# Fitting a minibinder to a bacterial globin

How do you cover an oily patch of protein without stranding the charges around it? That is the problem posed by this site on a bacterial globin domain-containing protein, where methionines, leucines and aromatic rings lie among lysines, arginines and glutamates. Hydrophobic side chains favor burial, while charged ones need water or a polar partner.

The target: MSNQAECDLALFQASLQRATGDPAFYDLFYQRFIESSPNIARVFQNRDMVQLKKKLAITLEMVADTAEGKPGLMMYLEMLGKIHQRLEIKGAYFNGWRDALLETVAETDPDLDEATRQAWRQVIDDVTTRMLQG

The starting minibinder, 77 residues long: QEEDYLLLFPFDFAYSIELYKDFYQYFKKHGKKFSKEDKLEAIEFFLRFFAADADDGDSAEVREAFRELLELVDRQQ

Backbone model:
Amino acid sequence: MSNQAECDLALFQASLQRATGDPAFYDLFYQRFIESSPNIARVFQNRDMVQLKKKLAITLEMVADTAEGKPGLMMYLEMLGKIHQRLEIKGAYFNGWRDALLETVAETDPDLDEATRQAWRQVIDDVTTRMLQG
Amino acid sequence: QEEDYLLLFPFDFAYSIELYKDFYQYFKKHGKKFSKEDKLEAIEFFLRFFAADADDGDSAEVREAFRELLELVDRQQ
Repeated sequence: MSNQAECDLALFQASLQRATGDPAFYDLFYQRFIESSPNIARVFQNRDMVQLKKKLAITLEMVADTAEGKPGLMMYLEMLGKIHQRLEIKGAYFNGWRDALLETVAETDPDLDEATRQAWRQVIDDVTTRMLQG
Repeated sequence: QEEDYLLLFPFDFAYSIELYKDFYQYFKKHGKKFSKEDKLEAIEFFLRFFAADADDGDSAEVREAFRELLELVDRQQ
């Protein structure tokens, strides 16, 4: 395993803590995600935002745990991958989710630099790859 | 229509009986290759999403899903 992967994990974890420590983080994420597409806006217009924020928090915990190599999360990601393949879910929707997340981190982590931004991309891409290859 | 795709959109799943059926069938088909501890961890994550859609997370539906998955894990030991 490369030293770059260990560096990326450390940068990601520190940034995640800073970004989610901003009380506006979850509101900013869903605002950007909903604004990214009329189809997304339509799906979420009547959803309970308290529930959605809880789901994002659980998801970010899963991403962090997966990046740390916790084995039970590998099983969970494999299950998600099989479901996405069966339902033929398009990867383009995931890009909108990822881009909204990265833009929100840029708004909420005052210490974000290019190395940290790349660490976010690498961690998210690794989790996505494990899920879709599952 | 795209609503079906967004129901299972990554990292923002809505609860549905079909999502639970998929998780159950996955455990049934593939669970033996994982340790009991790994399976329990995966169940815990799934049920956190399930509970997030319920009013209080203690709904009868969440408890029944947990019971059924635990029984399946026990049969695989």

Nothing here is measured in a lab: every structure and every outcome is a computed prediction. Each trial edits the best design so far, called the reference, and is judged against it.

## The second helix and the loop before it

After the L19W and K39W edits, does predicted binding go down? Yes, it does. In the reference, binder Leu19 grazes target Ile83, and binder Lys39 rests on target Met75. The double tryptophan variant cannot be placed reliably on the target, so there are no new contacts to explain the loss.

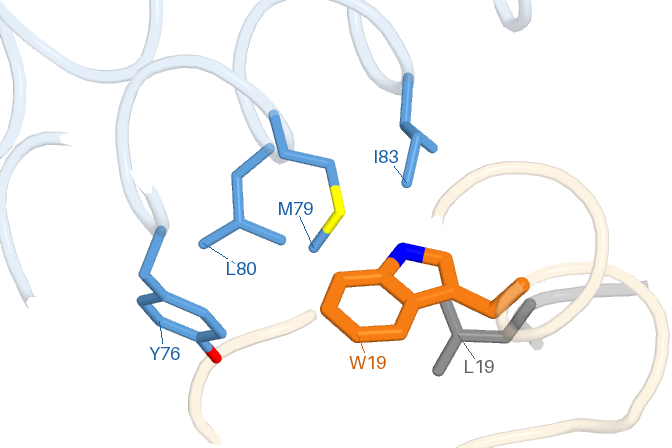
L19W near target Tyr76, Met79, Leu80 and Ile83, with the old side chain gray, the new one orange and target residues blue. Dashes in these pictures mark polar contacts in a single prediction; the text counts only contacts that most of the models share.

Is predicted binding diminished in the variant with A14W and F23W? No, it is about the same. Binder Trp23 covers the same target residues as the phenylalanine: Tyr76, Met79, Leu80 and Ile83. In the binder's loop, Trp14 leans on target Arg47, which alanine only brushes. The larger rings seem to fit without adding much, and the starting design remains the reference.

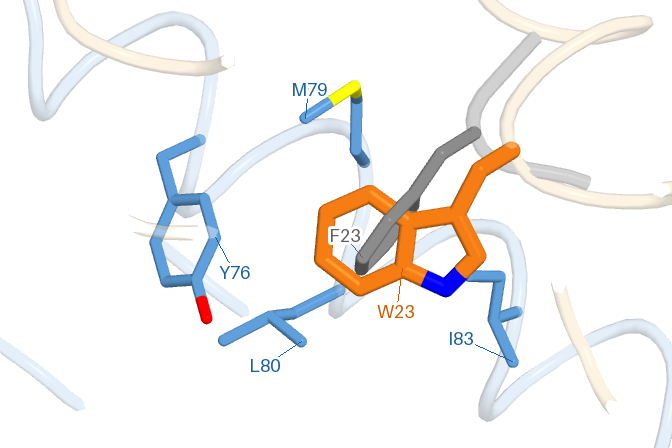
F23W with target Tyr76, Met79, Leu80 and Ile83.

## The first helix

So if we introduce Y5R, does modelled binding go down? No, it holds steady. Binder Tyr5 lies against target Glu88 and Ile89, whereas the arginine lies against target Leu87. It also approaches the like charge of target Arg86, with no apparent net cost.

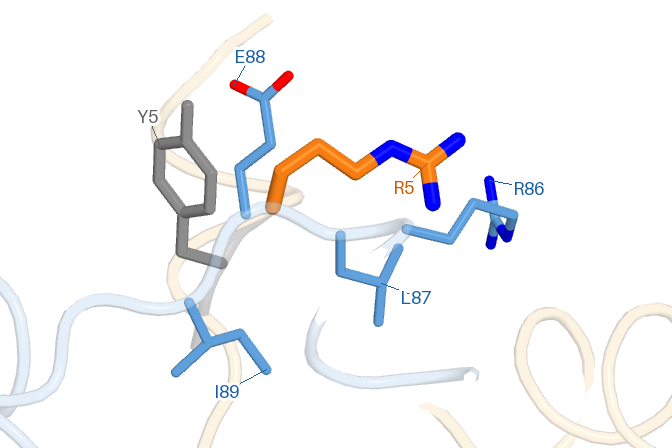
Y5R with target Arg86, Leu87, Glu88 and Ile89.

After the D4E edit, does predicted binding fall? No, it stays level. Binder Asp4 has no lasting contact, and the longer glutamate just reaches target Tyr93. The salt bridge from binder Glu3 to target Arg42 disappears, which suggests that it contributes little.

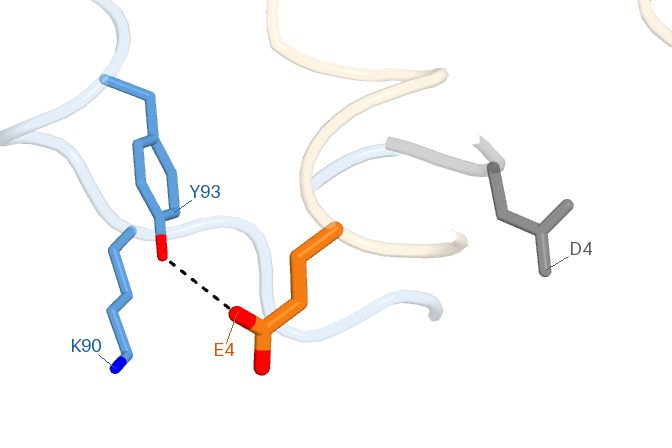
D4E near target Lys90 and Tyr93, with the old binder laid onto the new pose.

## The third helix and its surroundings

Is predicted binding diminished in the F45W variant? No, it is enhanced, and this becomes the reference. Binder Phe45, on the third helix, sits among target Ile58, Glu61, Met62, Leu73 and Tyr76. Tryptophan keeps these neighbors and also reaches target Asp65 as the binder shifts. Its broader ring probably fills this largely hydrophobic pocket more completely.

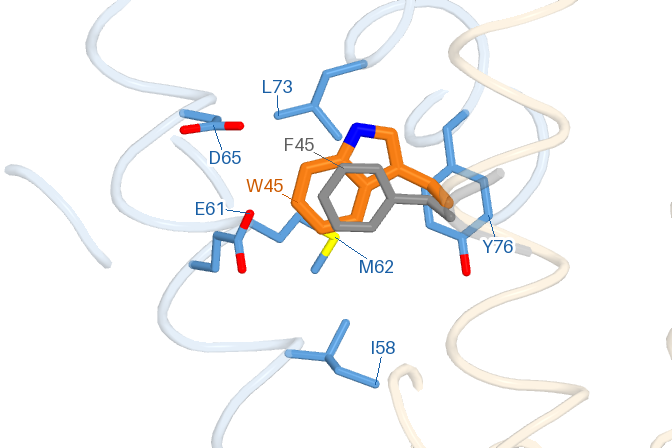
F45W with target Ile58, Glu61, Met62, Asp65, Leu73 and Tyr76.

If we introduce D12A and D22E, does computed binding drop? No, it holds steady. Alanine at binder position 12 gives up the loop's salt bridges to target Arg47 and Lys55, perhaps offset by new packing from the neighboring phenylalanines. Binder Glu22, like the aspartate, touches target Ile83 and pairs with target Arg86. Neither edit is kept.

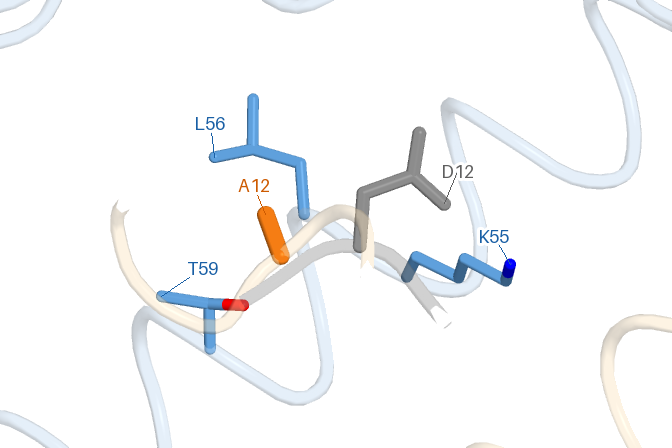
D12A near target Lys55, Leu56 and Thr59, with the old binder laid onto the new pose.

After the E41L and F49Q edits, does predicted binding go down? No, it goes up instead, and both join the reference. Binder Leu41 stays against target Gly72, without glutamate's hydrogen bond to that backbone. Binder Gln49 loses phenylalanine's contact with target Tyr76 but hydrogen bonds to target Thr59 and the backbone of target Lys55. An amide may suit this partly polar spot better than a ring, though neither edit is tested alone.

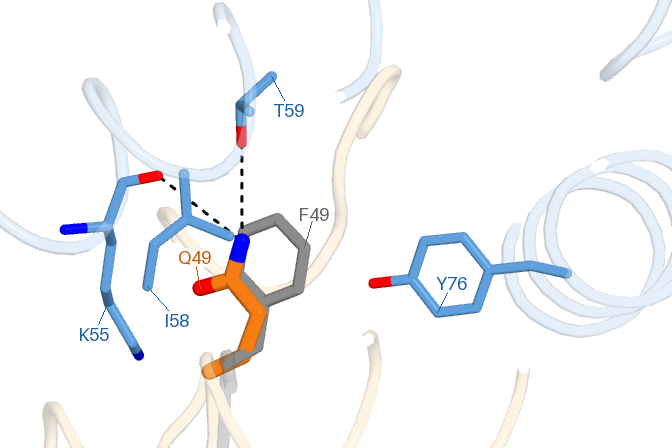
F49Q with target Lys55, Ile58, Thr59 and Tyr76.

Is modelled binding diminished in the D53F variant? Yes, it is. Binder Asp53 forms a salt bridge with target Lys55 and a backbone hydrogen bond with target Gln51. Phenylalanine touches both residues but makes neither bond, and binder Gln49 loses its bond to the target backbone. Packing seems a poor substitute for charge pairing here.

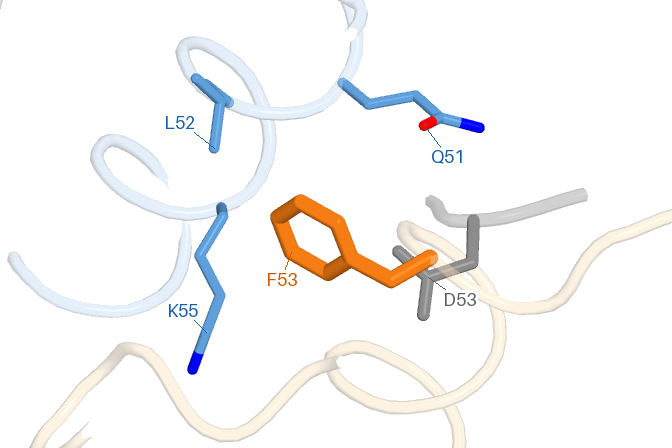
D53F with target Gln51, Leu52 and Lys55.

So if we introduce L8Q and L41V, does predicted binding fall? No, it holds steady. In the loop, binder Leu8 only skims target His84, while glutamine settles against target Leu87 and Ile89. Binder Val41 keeps the contact with target Gly72 and adds target Leu73. The extra contacts bring no clear gain, and the reference stands.

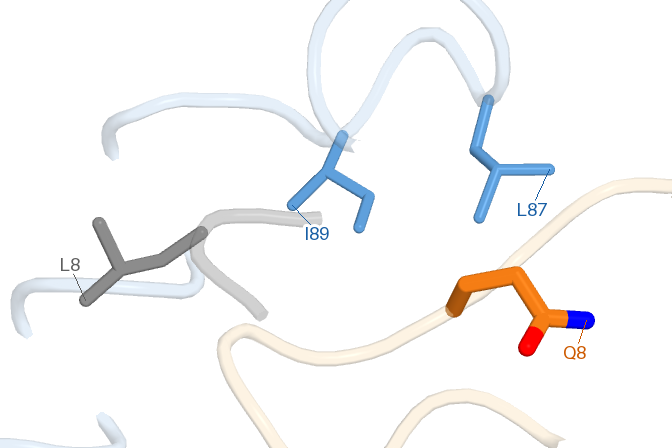
L8Q near target Leu87 and Ile89, with the old binder laid onto the new pose.

After the W45I edit, does predicted binding go down? Yes, sharply. Binder Trp45 spans target Ile58, Glu61, Met62, Leu73 and Tyr76, of which isoleucine reaches only the tyrosine. Being hydrophobic is apparently not enough without the reach of a broad ring.

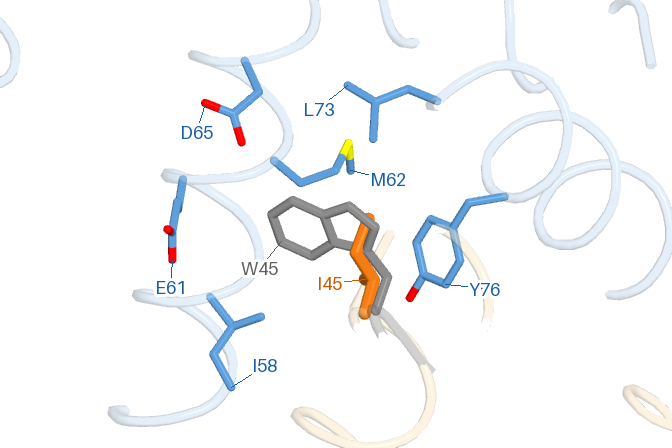
W45I with target Ile58, Glu61, Met62, Asp65, Leu73 and Tyr76.

Is computed binding diminished in the variant with L7D and W45T? Yes, greatly. Binder Thr45 loses tryptophan's contacts with target Ile58 and Glu61, and the binder shifts. On its first helix, Leu7 rests on target Leu87, whereas aspartate merely grazes target Val43. An underfilled pocket would fit the isoleucine result, though the new charge may also cost something.

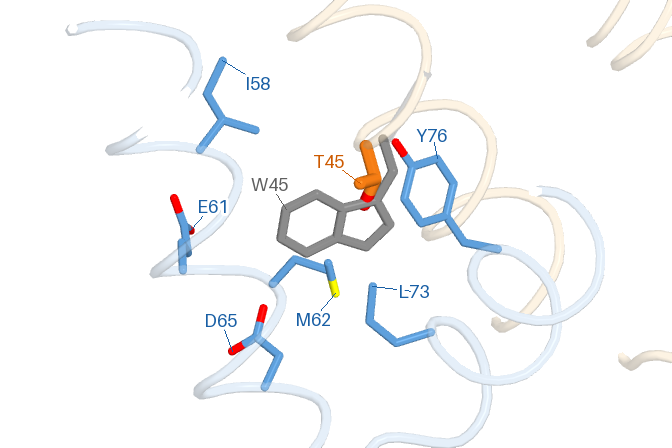
W45T with target Ile58, Glu61, Met62, Asp65, Leu73 and Tyr76.

## Around target Met75 and Tyr76

If we introduce Y26F and K39Q, does modelled binding drop? No, it holds steady. Binder Phe26 keeps tyrosine's packing against target Met75, Glu78, Met79 and Lys82 but loses the hydrogen bond to that glutamate. Binder Gln39 lies on target Met75 as lysine does. Both the hydroxyl and the positive charge appear dispensable, though neither edit is kept.

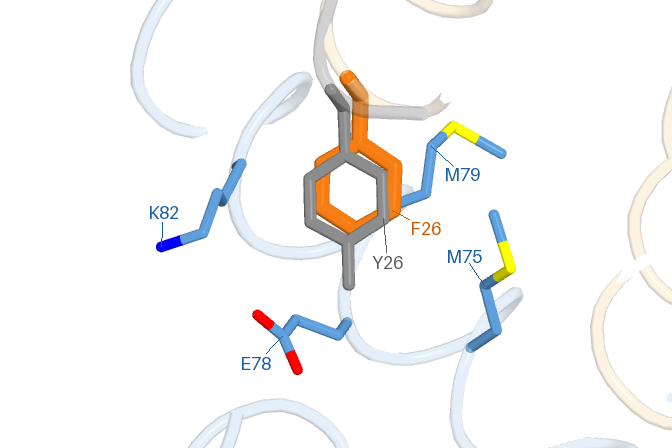
Y26F with target Met75, Glu78, Met79 and Lys82.

After the D38W and W45G edits, does predicted binding fall? Yes, steeply. In the reference, binder Asp38 lightly touches target Gly72 and Met75, while binder Trp45 fills its pocket. The variant yields no trustworthy placement. Glycine removes the ring and tends to destabilize helices, a plausible cause, but the added bulk at position 38 may share the blame.

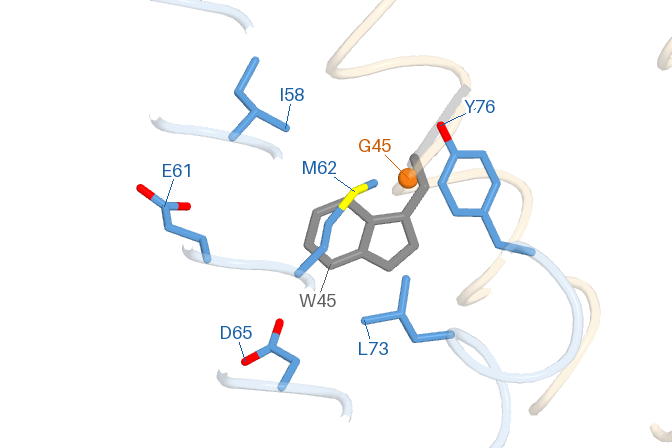
W45G with target Ile58, Glu61, Met62, Asp65, Leu73 and Tyr76.

Is predicted binding diminished in the variant with K39L and F46M? Yes, by a wide margin. Before and after, binder position 39 rests on target Met75 and position 46 skims target Tyr76. Nearby, binder Ala42 loses contact with that tyrosine, and binder Gln49 loses its bond to the backbone of target Lys55. These modest changes do not readily explain so large a drop.

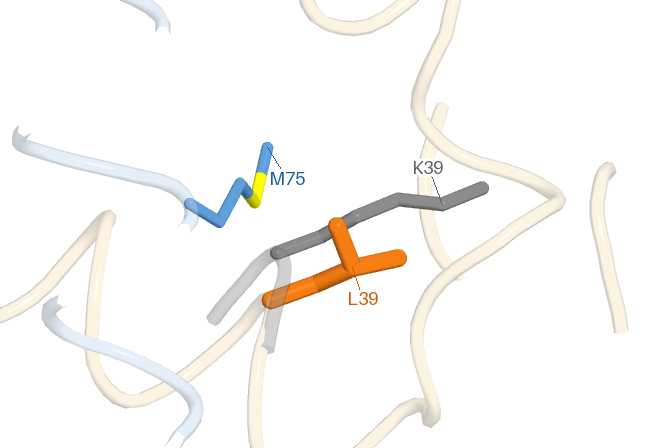
K39L with target Met75.

## The binder's loops

So if we introduce D12G and F34Y, does computed binding go down? No, it goes up, and both edits enter the reference. Binder Asp12, which at this stage hydrogen bonds to target Tyr30 and Trp97, gives way to a glycine whose backbone bonds to target Arg47. Binder Tyr34 keeps phenylalanine's contact with target Met75, loses target Met74 and hydrogen bonds to target Glu78, which parts with its bonds to binder Tyr26 and Lys33. The binder also shifts. Glycine's flexibility, tyrosine's hydroxyl or both could account for the gain.

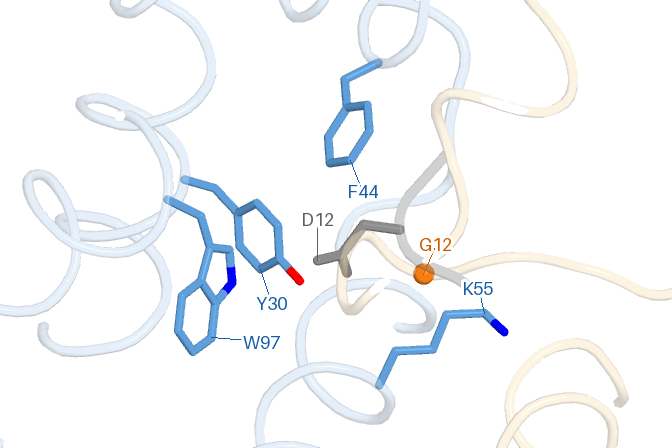
D12G with target Tyr30, Phe44, Lys55 and Trp97.

After the L8R and D22H edits, does predicted binding go down? Yes, it does. Binder Leu8 now nestles against target Ile83, His84 and Ile89, whereas arginine only brushes target Ile89 and Tyr93 in a shifted complex. Binder His22 touches target Arg86 but lacks aspartate's salt bridge to it. Either the lost packing or the lost charge pair could be responsible.

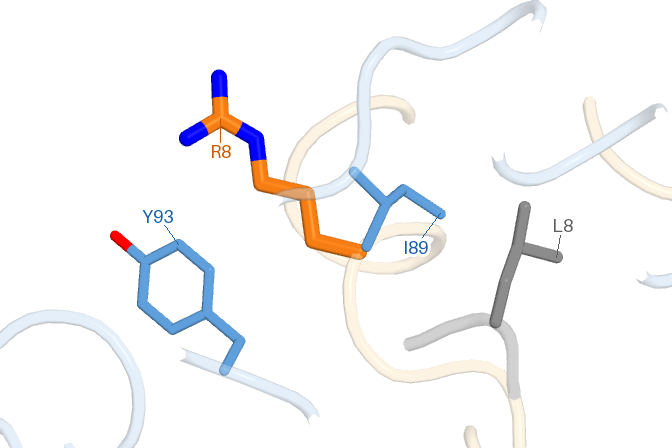
L8R near target Ile89 and Tyr93, with the old binder laid onto the new pose.

Is modelled binding diminished in the variant with D4E and A14F? Yes, it is. Binder position 4 has no stable contact in either form. Binder Ala14 has none either, but phenylalanine reaches target Phe44, Arg47, Leu52 and Lys55. Meanwhile, binder Phe9 loses its backbone bond to target His84 and its packing against target Phe94. Since D4E alone is neutral in an earlier reference, the new ring is the likelier cause, perhaps by rearranging this version of the loop. Bulk alone cannot be the explanation, because the starting design tolerates tryptophan here alongside F23W.

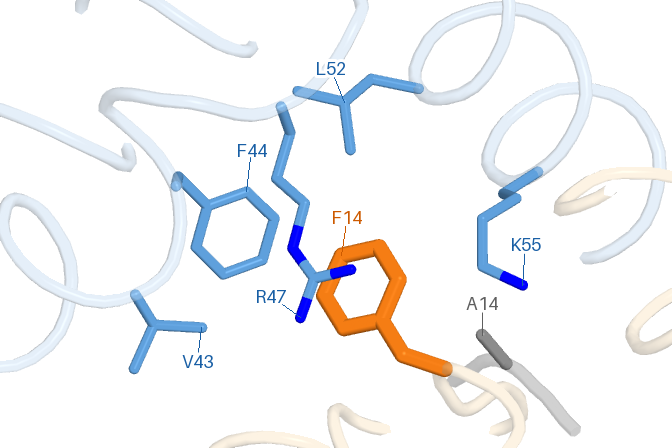
A14F with target Val43, Phe44, Arg47, Leu52 and Lys55.

## The whole interface

The best design carries D12G, F34Y, E41L, F45W and F49Q. Its interface is confidently modelled, and its predicted binding is far better than that of the starting design.

Its sequence: QEEDYLLLFPFGFAYSIELYKDFYQYFKKHGKKYSKEDKLLAIEWFLRQFAADADDGDSAEVREAFRELLELVDRQQ

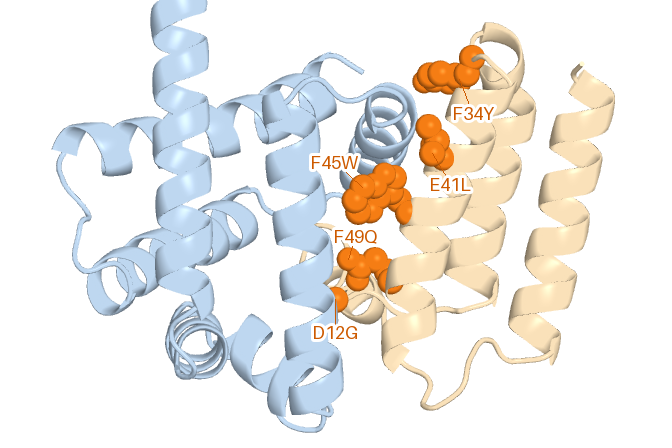
The final complex, with the target pale blue, the binder pale orange and the side chains that differ from the start as orange spheres.

Most clearly, the predictions favor a large aromatic side chain at binder position 45, facing target Ile58, Met62, Leu73 and Tyr76. Tryptophan does better than phenylalanine, and every variant with something smaller fares far worse. Further packing comes from binder Phe9 and Phe11 among the target's aromatic residues, binder Leu8 against target Ile83 and Ile89, and binder rings at 23, 26 and 27 over target Met79.

Around this hydrophobic center, the predictions favor polar partners, with acids at binder positions 53 and 22 facing target Lys55 and Arg86. The evidence is more direct for position 53. Binder Leu41 with Gln49, and Gly12 with Tyr34, are supported only as pairs.

The changes to avoid are shrinking position 45 and trading the acid at 53 for a hydrophobic ring, along with the combinations L19W with K39W, K39L with F46M, L8R with D22H, and D4E with A14F. In these models, extra contact is no guarantee of improvement: a side chain also has to suit its target neighbors and preserve the useful interactions around it.